The surface to be gripped here is a mixed one. Exposed strand edges set positively charged arginines beside small or greasy residues, with acidic side chains near the margins. A binder has to answer the charges with opposite charges, or at least tolerate them, while covering the greasy stretches with matching nonpolar surface. The difficulty is doing both with a single loop.

The target is an N-acetyltransferase from Nocardioides, and the sequence shown may be one domain of it. The binder is a nanobody, a single antibody domain. Both are numbered sequentially along the chain shown.

Target sequence: MSEQVDVELDEARQRFVVTVDGVRAGYAGYELDGAVATLAVTVVDPAFGGRGLATRLADAAFEHARTSGWSVVPACSFMAAHVDKHPELADLVAR
Starting binder sequence: QVQLVESGGGSVQAGGSLRLSCAASGNTISTYGVGWFRQAPGKEREGVAALTAGGVSTYYADSVKGRFTVSLDNAKNTVYLQMNSLKPEDTALYYCAADPVLKFVLSLKDYQYEYWGQGTQVTVSA

This is the structural model for those sequences.
Amino acid sequence: MSEQVDVELDEARQRFVVTVDGVRAGYAGYELDGAVATLAVTVVDPAFGGRGLATRLADAAFEHARTSGWSVVPACSFMAAHVDKHPELADLVAR
Amino acid sequence: QVQLVESGGGSVQAGGSLRLSCAASGNTISTYGVGWFRQAPGKEREGVAALTAGGVSTYYADSVKGRFTVSLDNAKNTVYLQMNSLKPEDTALYYCAADPVLKFVLSLKDYQYEYWGQGTQVTVSA
């Protein structure tokens, strides 16, 4: 059976948090200015590396941006690379 | 869930030293990222020092580098802030804060911390 991976939004601390079987394994932090979200930090615990968790964080952040009317500044190297690989996200990127 | 209680504040003259303690209960503090913050009257709360889980890495605000040292005592489940060469501008209410997500990240941003103590006053007279 695969491990249970969940991503939850913590609005009070401005971060998306990924858990593996309930254990907090990483996060993507953002700074919100009006409707512009700057994604400047993506961290995955090395003990949970190699499992696509940073991608799960990016997927959740961009899905939230779509449903919330955010535009995104992909300010960390992971998020910038993620956008480059996924042209369908280009219209969420802040100009 | 962790509870934090600061102690060790007081009044000292400029040039003096104090050691603040942040005693944790309800969980093991060494599994959290920990920060020290301070707030002077009429000012915004600012980060002073941070340490990652287990005390592996530390970071300091420029205003306290070389004067303040943060450390962890696992046996006592306590984090310390050693404050040397104190100046009147160090006068503030000092807080410790902890967050389980920040265990690998040094942060001086107060909004990123979930658990907070009630603070201990430090007063430095000229």

Every effect reported here rests on an interface score from a structure prediction model, so structures and outcomes alike are computed, not measured.

All the binder contacts described below come from its long third loop, CDR3. On the target, R13 lies at a helix end, Q14 to T19 and R24 to Y27 lie on strands, as do E31 and V43, and D45 sits in a loop. In the starting model, binder D99 pairs with target R15, K103 with D45, K109 with E31, and E114 with R24, all as salt bridges. Between them, V101, L102, F104 and V105 supply nonpolar contact. Each round tests one or more mutations on the working design, the best so far. Each heading names only the mutations, so pause there and guess.

### Round 1: K109R/Q112F

What the K109R/Q112F variant is predicted to do to binding, relative to the working design, is reduce it, by a large margin. In the working design, K109 forms a salt bridge with target E31, and Q112 makes a hydrogen bond to R15 through its backbone. The variant has no reliable modelled pose, so its new contacts are unknown. Arginine keeps the positive charge, so the bulky, nonpolar phenylalanine may be the larger disturbance, but the pair cannot be separated. The starting design stays.

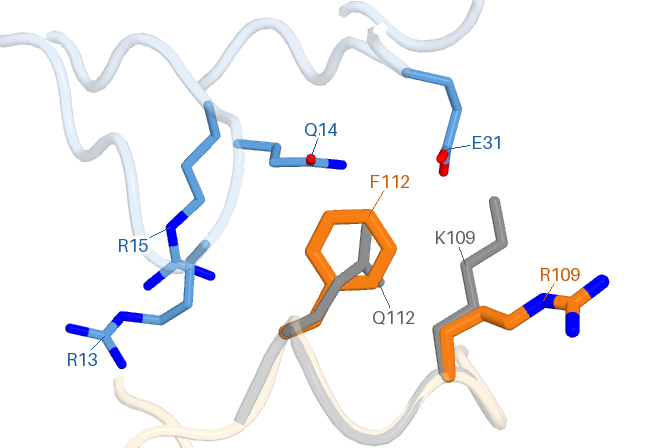
K109R/Q112F laid onto the earlier design's pose, with the old side chains gray, the new ones orange and target residues R13, Q14, R15 and E31 blue. Throughout, dashed lines are the polar contacts of just the one model drawn; the description keeps to bonds found in a majority of the models.

### Round 2: F104W

F104W appears, in the model, inconsequential for binding. F104 rests against target D45 and P46. W104 reaches further, covering A25, G26, Y27 and V43 as well as D45. In exchange, the salt bridges K103–D45 and E114–R24 disappear, along with V101's contact with R24. The likely reading is that the larger aromatic surface gains about as much as the lost charge pairs cost. The working design is unchanged.

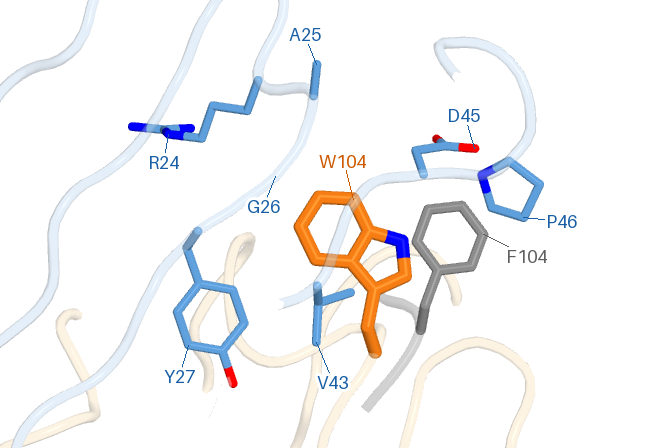
F104W beside target residues R24, A25, G26, Y27, V43, D45 and P46.

### Round 3: F104L/V105A

For this binder, F104L/V105A is predicted to be binding-neutral. L104 keeps the contacts with D45 and P46 and adds V43, while the smaller A105 keeps Y27 but lets go of V43. One plausible account is that the nonpolar contact with V43 simply passes from one residue to its neighbor. The mutations are not carried forward.

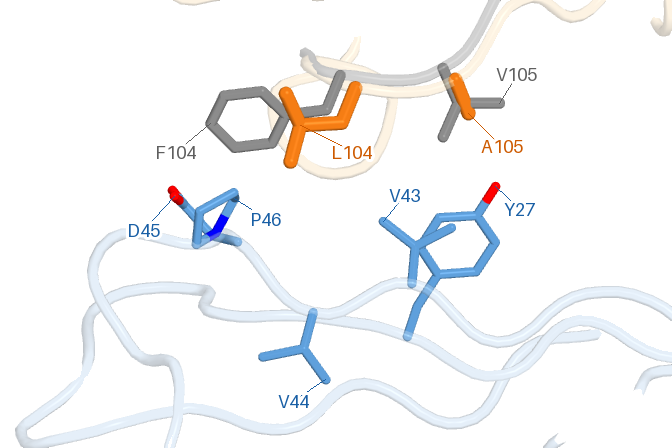
F104L/V105A beside target residues Y27, V43, V44, D45 and P46.

### Round 4: F104L

If F104L were made, binding of this binder to the target would probably be untouched. On its own, L104 still lies against D45 but no longer against P46. Leucine is nonpolar like phenylalanine, though smaller and without a ring, which suggests that this design draws little from the ring at 104. The working design again stays as it was.

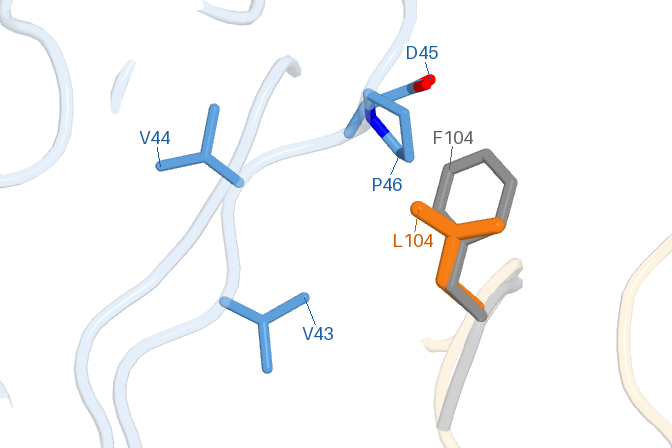
F104L beside target residues V43, V44, D45 and P46.

### Round 5: L102I/K109R

Computed for L102I/K109R: plainly weaker binding to the target. L102 contacts target Y27 in the working design, and K109 holds its salt bridge with E31. No dependable pose exists for the variant, so the fate of either contact is unknown. Both replacements are conservative, one nonpolar for nonpolar and one positive for positive, so neither charge nor polarity accounts for the drop. K109R has now appeared in two weakened variants, each time with a partner. Neither mutation is kept.

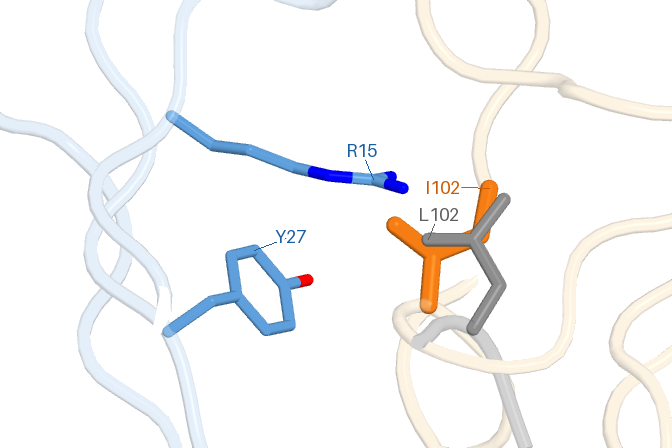
L102I beside target residues R15 and Y27.

### Round 6: K103P/Y113F

In the K103P/Y113F variant, the modelled interaction with the target is weakened. K103 pairs with target D45, and proline has no charge with which to do so. That loss is a reasonable suspect, although F104W gave up the same salt bridge without a predicted penalty while placing a tryptophan against D45. Y113 has only a marginal contact with R13, and phenylalanine removes just its hydroxyl. With no trustworthy pose, the two effects stay entangled, and the working design is retained.

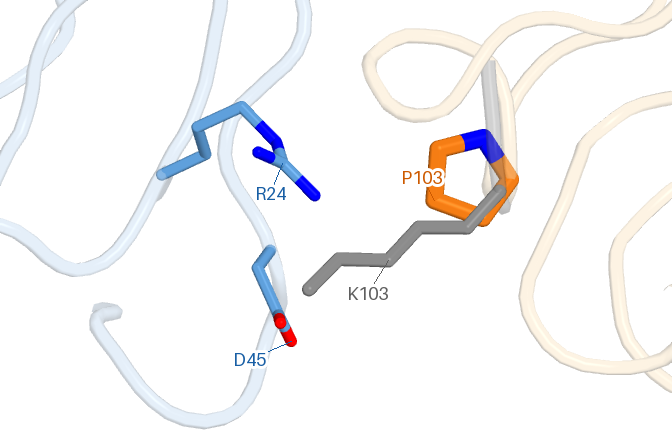
K103P beside target residues R24 and D45.

### Round 7: V105I/Y111M

What the V105I/Y111M variant is predicted to do to binding, relative to the working design, is reduce it. V105 sits against Y27 and V43. Y111 covers R13 and Q14 and hydrogen-bonds to E31. Isoleucine is only slightly larger than valine, whereas methionine gives up both the aromatic ring and the hydroxyl, so Y111M looks the likelier culprit. That remains a guess, since the model settles on no clear pose. The starting design carries on.

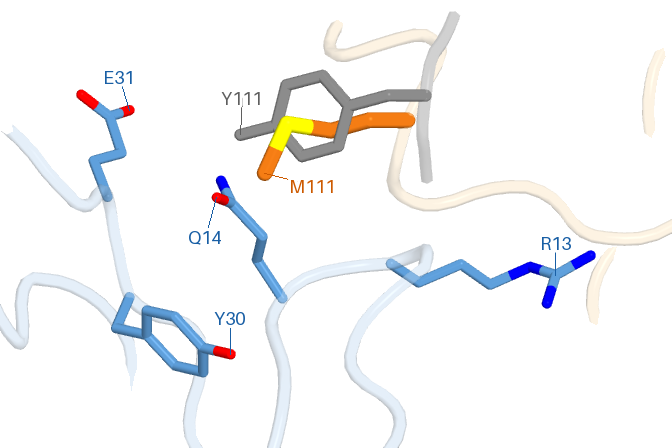
Y111M beside target residues R13, Q14, Y30 and E31.

### Round 8: L102F/F104P

L102F/F104P appears, by prediction, strongly detrimental to binding. L102 contacts Y27, and F104 contacts D45 and P46. The variant yields no reliable pose. Leucine at 104 was tolerated, so losing the ring there is not enough to explain the fall. Proline's stiff backbone or the extra bulk of F102 might be, and the pairing hides which. Both mutations are left behind.

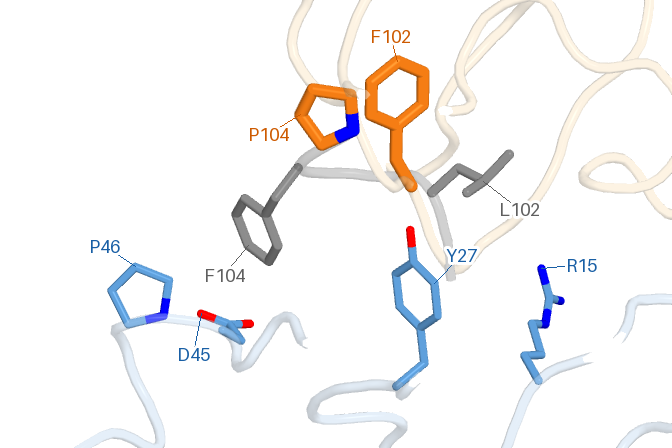
L102F/F104P laid onto the earlier design's pose, beside target residues R15, Y27, D45 and P46.

### Round 9: V101W

For this binder, V101W is predicted to help binding. V101 touches R15, R24 and Y27. W101 keeps all three and adds V17 and G26, at the cost of the E114–R24 salt bridge. The gain probably comes from a broad aromatic surface that can cover both the nonpolar patch and the flanking arginines. Because the mutation is tested alone, the credit is its own. V101W is carried forward.

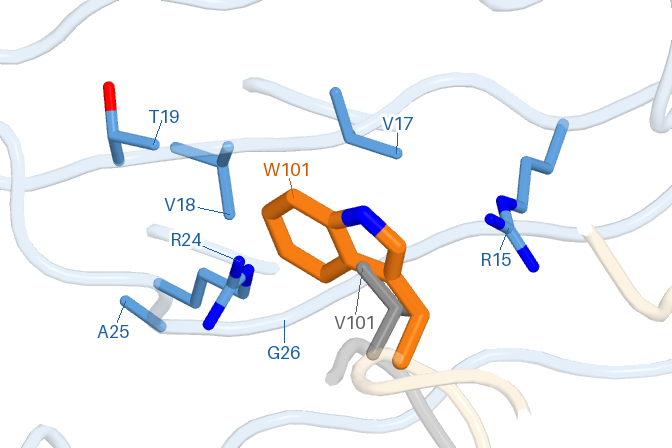
V101W beside target residues R15, V17, V18, T19, R24, A25 and G26.

### Round 10: Y113S

If Y113S were made, binding of this binder to the target would probably be badly compromised. Yet Y113 only grazes target R13, so its direct contacts do not explain so large a drop, and the variant has no confident pose to consult. Serine is far smaller than tyrosine and lacks the ring. The loss of that bulk may unsettle the loop itself, though this is an inference. The working design keeps Y113.

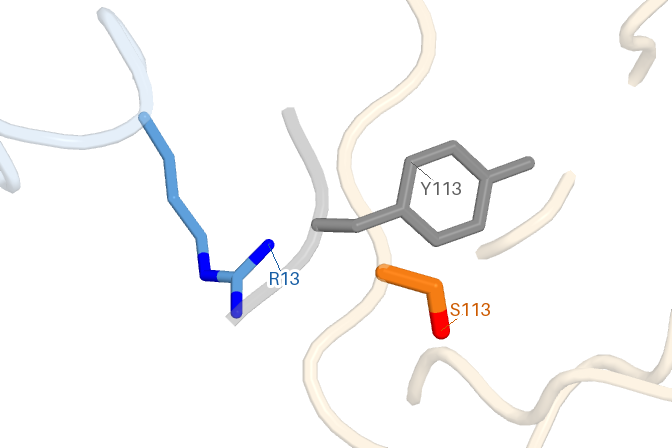
Y113S beside target residue R13.

### Round 11: Y111F

Computed for Y111F: essentially unaltered binding to the target. The mutation removes one hydroxyl and with it the hydrogen bond to E31, while F111 still covers R13 and Q14. The aromatic ring, rather than the polar group, therefore seems to be the useful part of this side chain. Y111 stays in the working design for now.

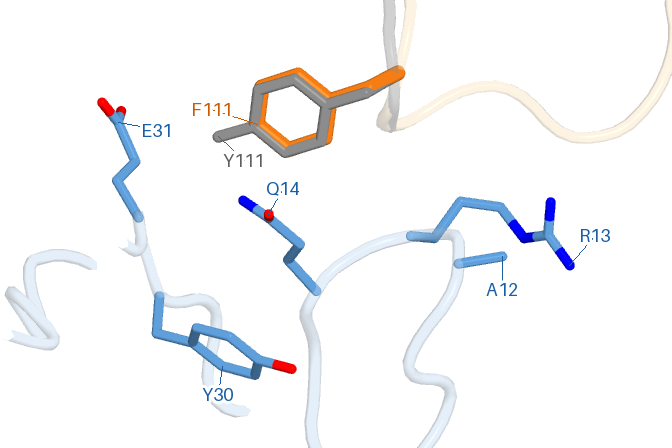
Y111F beside target residues A12, R13, Q14, Y30 and E31.

### Round 12: F104W/E114K

In the F104W/E114K variant, the modelled interaction with the target is greatly strengthened. W104 again spreads over A25, G26, Y27, V43 and D45, and W101 now reaches T19 too. K114 keeps the contact with R13, although both are positively charged, which would not normally be expected to help. E114 had already lost its salt bridge with R24 when W101 arrived, so that pair is not sacrificed here. F104W alone was neutral on the starting design, so the benefit may depend on W101, on K114 or on both. The working design now carries V101W/F104W/E114K.

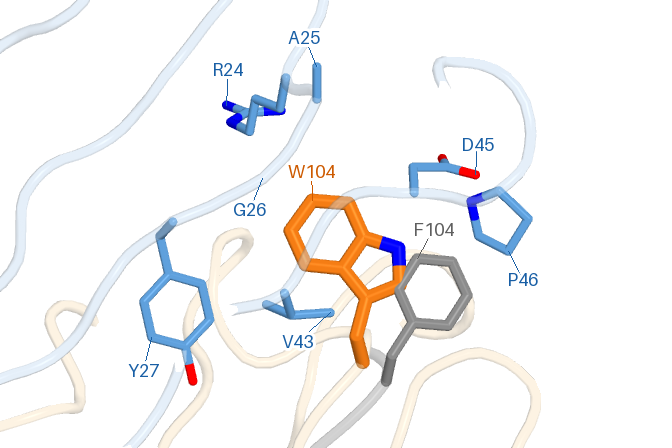
F104W beside target residues R24, A25, G26, Y27, V43, D45 and P46.

### Round 13: P100D/W104V

What the P100D/W104V variant is predicted to do to binding, relative to the working design, is reduce it, by a large margin. D100 keeps P100's contact with R24 and adds a salt bridge to it. V104, however, retains only a faint touch on V43 where W104 had covered five residues. The loss of aromatic surface probably outweighs the new charge pair, though the two changes were made together. Neither is adopted.

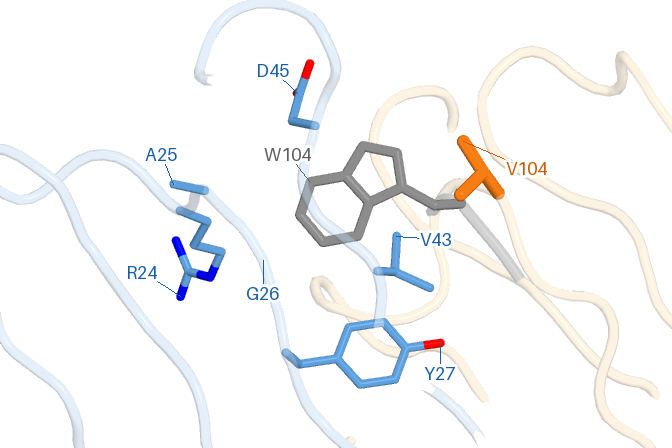
W104V beside target residues R24, A25, G26, Y27, V43 and D45.

### Round 14: L102I/Y111W

L102I/Y111W appears, in the model, strongly detrimental to binding. I102 makes the same slight contacts with R15 and Y27 as L102 did. W111 loses the hydrogen bond to E31 but lies against it, along with R13 and Q14. Elsewhere, W101 comes away from Y27, K109 loses its packing against E31, and K103 ends up near the like-charged R24. Tryptophan's extra size may push the loop out of place, but the pair leaves this unproven. The working design holds.

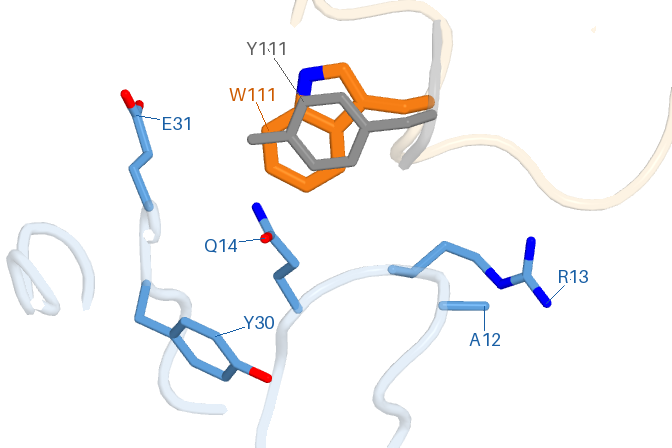
Y111W beside target residues A12, R13, Q14, Y30 and E31.

### Round 15: L106P/Y111F

For this binder, L106P/Y111F is predicted to help binding. Residue 106 has no steady target contact before or after. F111 keeps Q14 but loses R13 and the hydrogen bond to E31, V105 leaves Y27, and K109 loses its packing on E31. The one visible gain is a hydrogen bond from W104 to D45, which may contribute but hardly settles the matter. Y111F was neutral alone in an earlier background, so L106P or the combination may be responsible. Both mutations are carried forward.

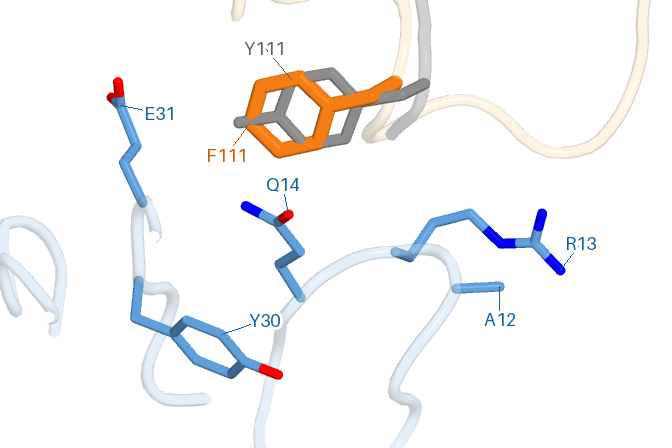
Y111F beside target residues A12, R13, Q14, Y30 and E31.

### Round 16: W101Y/K114Y

If W101Y/K114Y were made, binding of this binder to the target would probably be compromised. Y101 keeps most of W101's contacts but loses T19. Y114 still lies against R13 and removes the like charge there. F111 regains R13 and K109 regains its packing on E31, but W104 leaves R24 and V105 leaves V43. The smaller ring at 101 is a plausible cause, though K114Y cannot be excluded. The working design is unchanged.

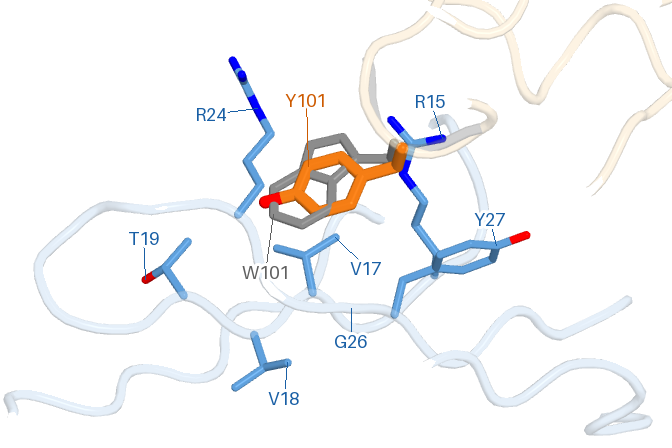
W101Y beside target residues R15, V17, V18, T19, R24, G26 and Y27.

### The final design

The best design carries V101W/F104W/L106P/Y111F/E114K, and its predicted binding is far stronger than that of the start.

Final binder sequence: QVQLVESGGGSVQAGGSLRLSCAASGNTISTYGVGWFRQAPGKEREGVAALTAGGVSTYYADSVKGRFTVSLDNAKNTVYLQMNSLKPEDTALYYCAADPWLKWVPSLKDFQYKYWGQGTQVTVSA

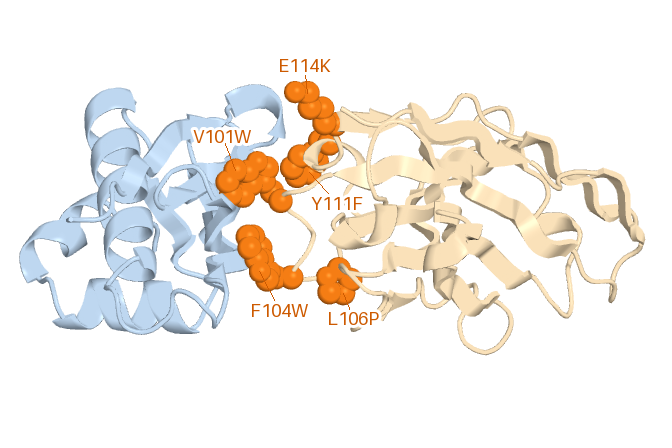
The whole final complex, with the target pale blue, the binder pale orange and the side chains that differ from the start shown as orange spheres.

### What this target asks of a binder

The predictions favor broad aromatic side chains at the center of the loop. Tryptophan at 101 has the clearest support, since it helps alone, spanning R15, V17, R24, G26 and Y27. Tryptophan at 104 covers the neighboring stretch from R24 to Y27, plus V43 and D45, but its value appears only alongside W101 and K114. Shrinking it to valine, together with P100D, goes badly.

Around that core, the final model keeps two salt bridges, D99 with R15 and K109 with E31. Arginine at 109 is best avoided: it fares poorly twice, though always with a partner. At 111 a mid-sized aromatic ring suits the site. Phenylalanine is tolerated, while methionine and tryptophan each appear in weakened pairs. Position 113 needs its tyrosine more than its contacts suggest, and serine there is costly.

Some lessons stay provisional. Leucine at 102 is the cautious choice, since isoleucine and phenylalanine occur only in weakened pairs. L106P and E114K belong to successful pairs, but neither is proven alone, and K114 sits close to the like-charged R13. Finally, an added salt bridge does not make up for lost surface in these predictions, as P100D/W104V suggests.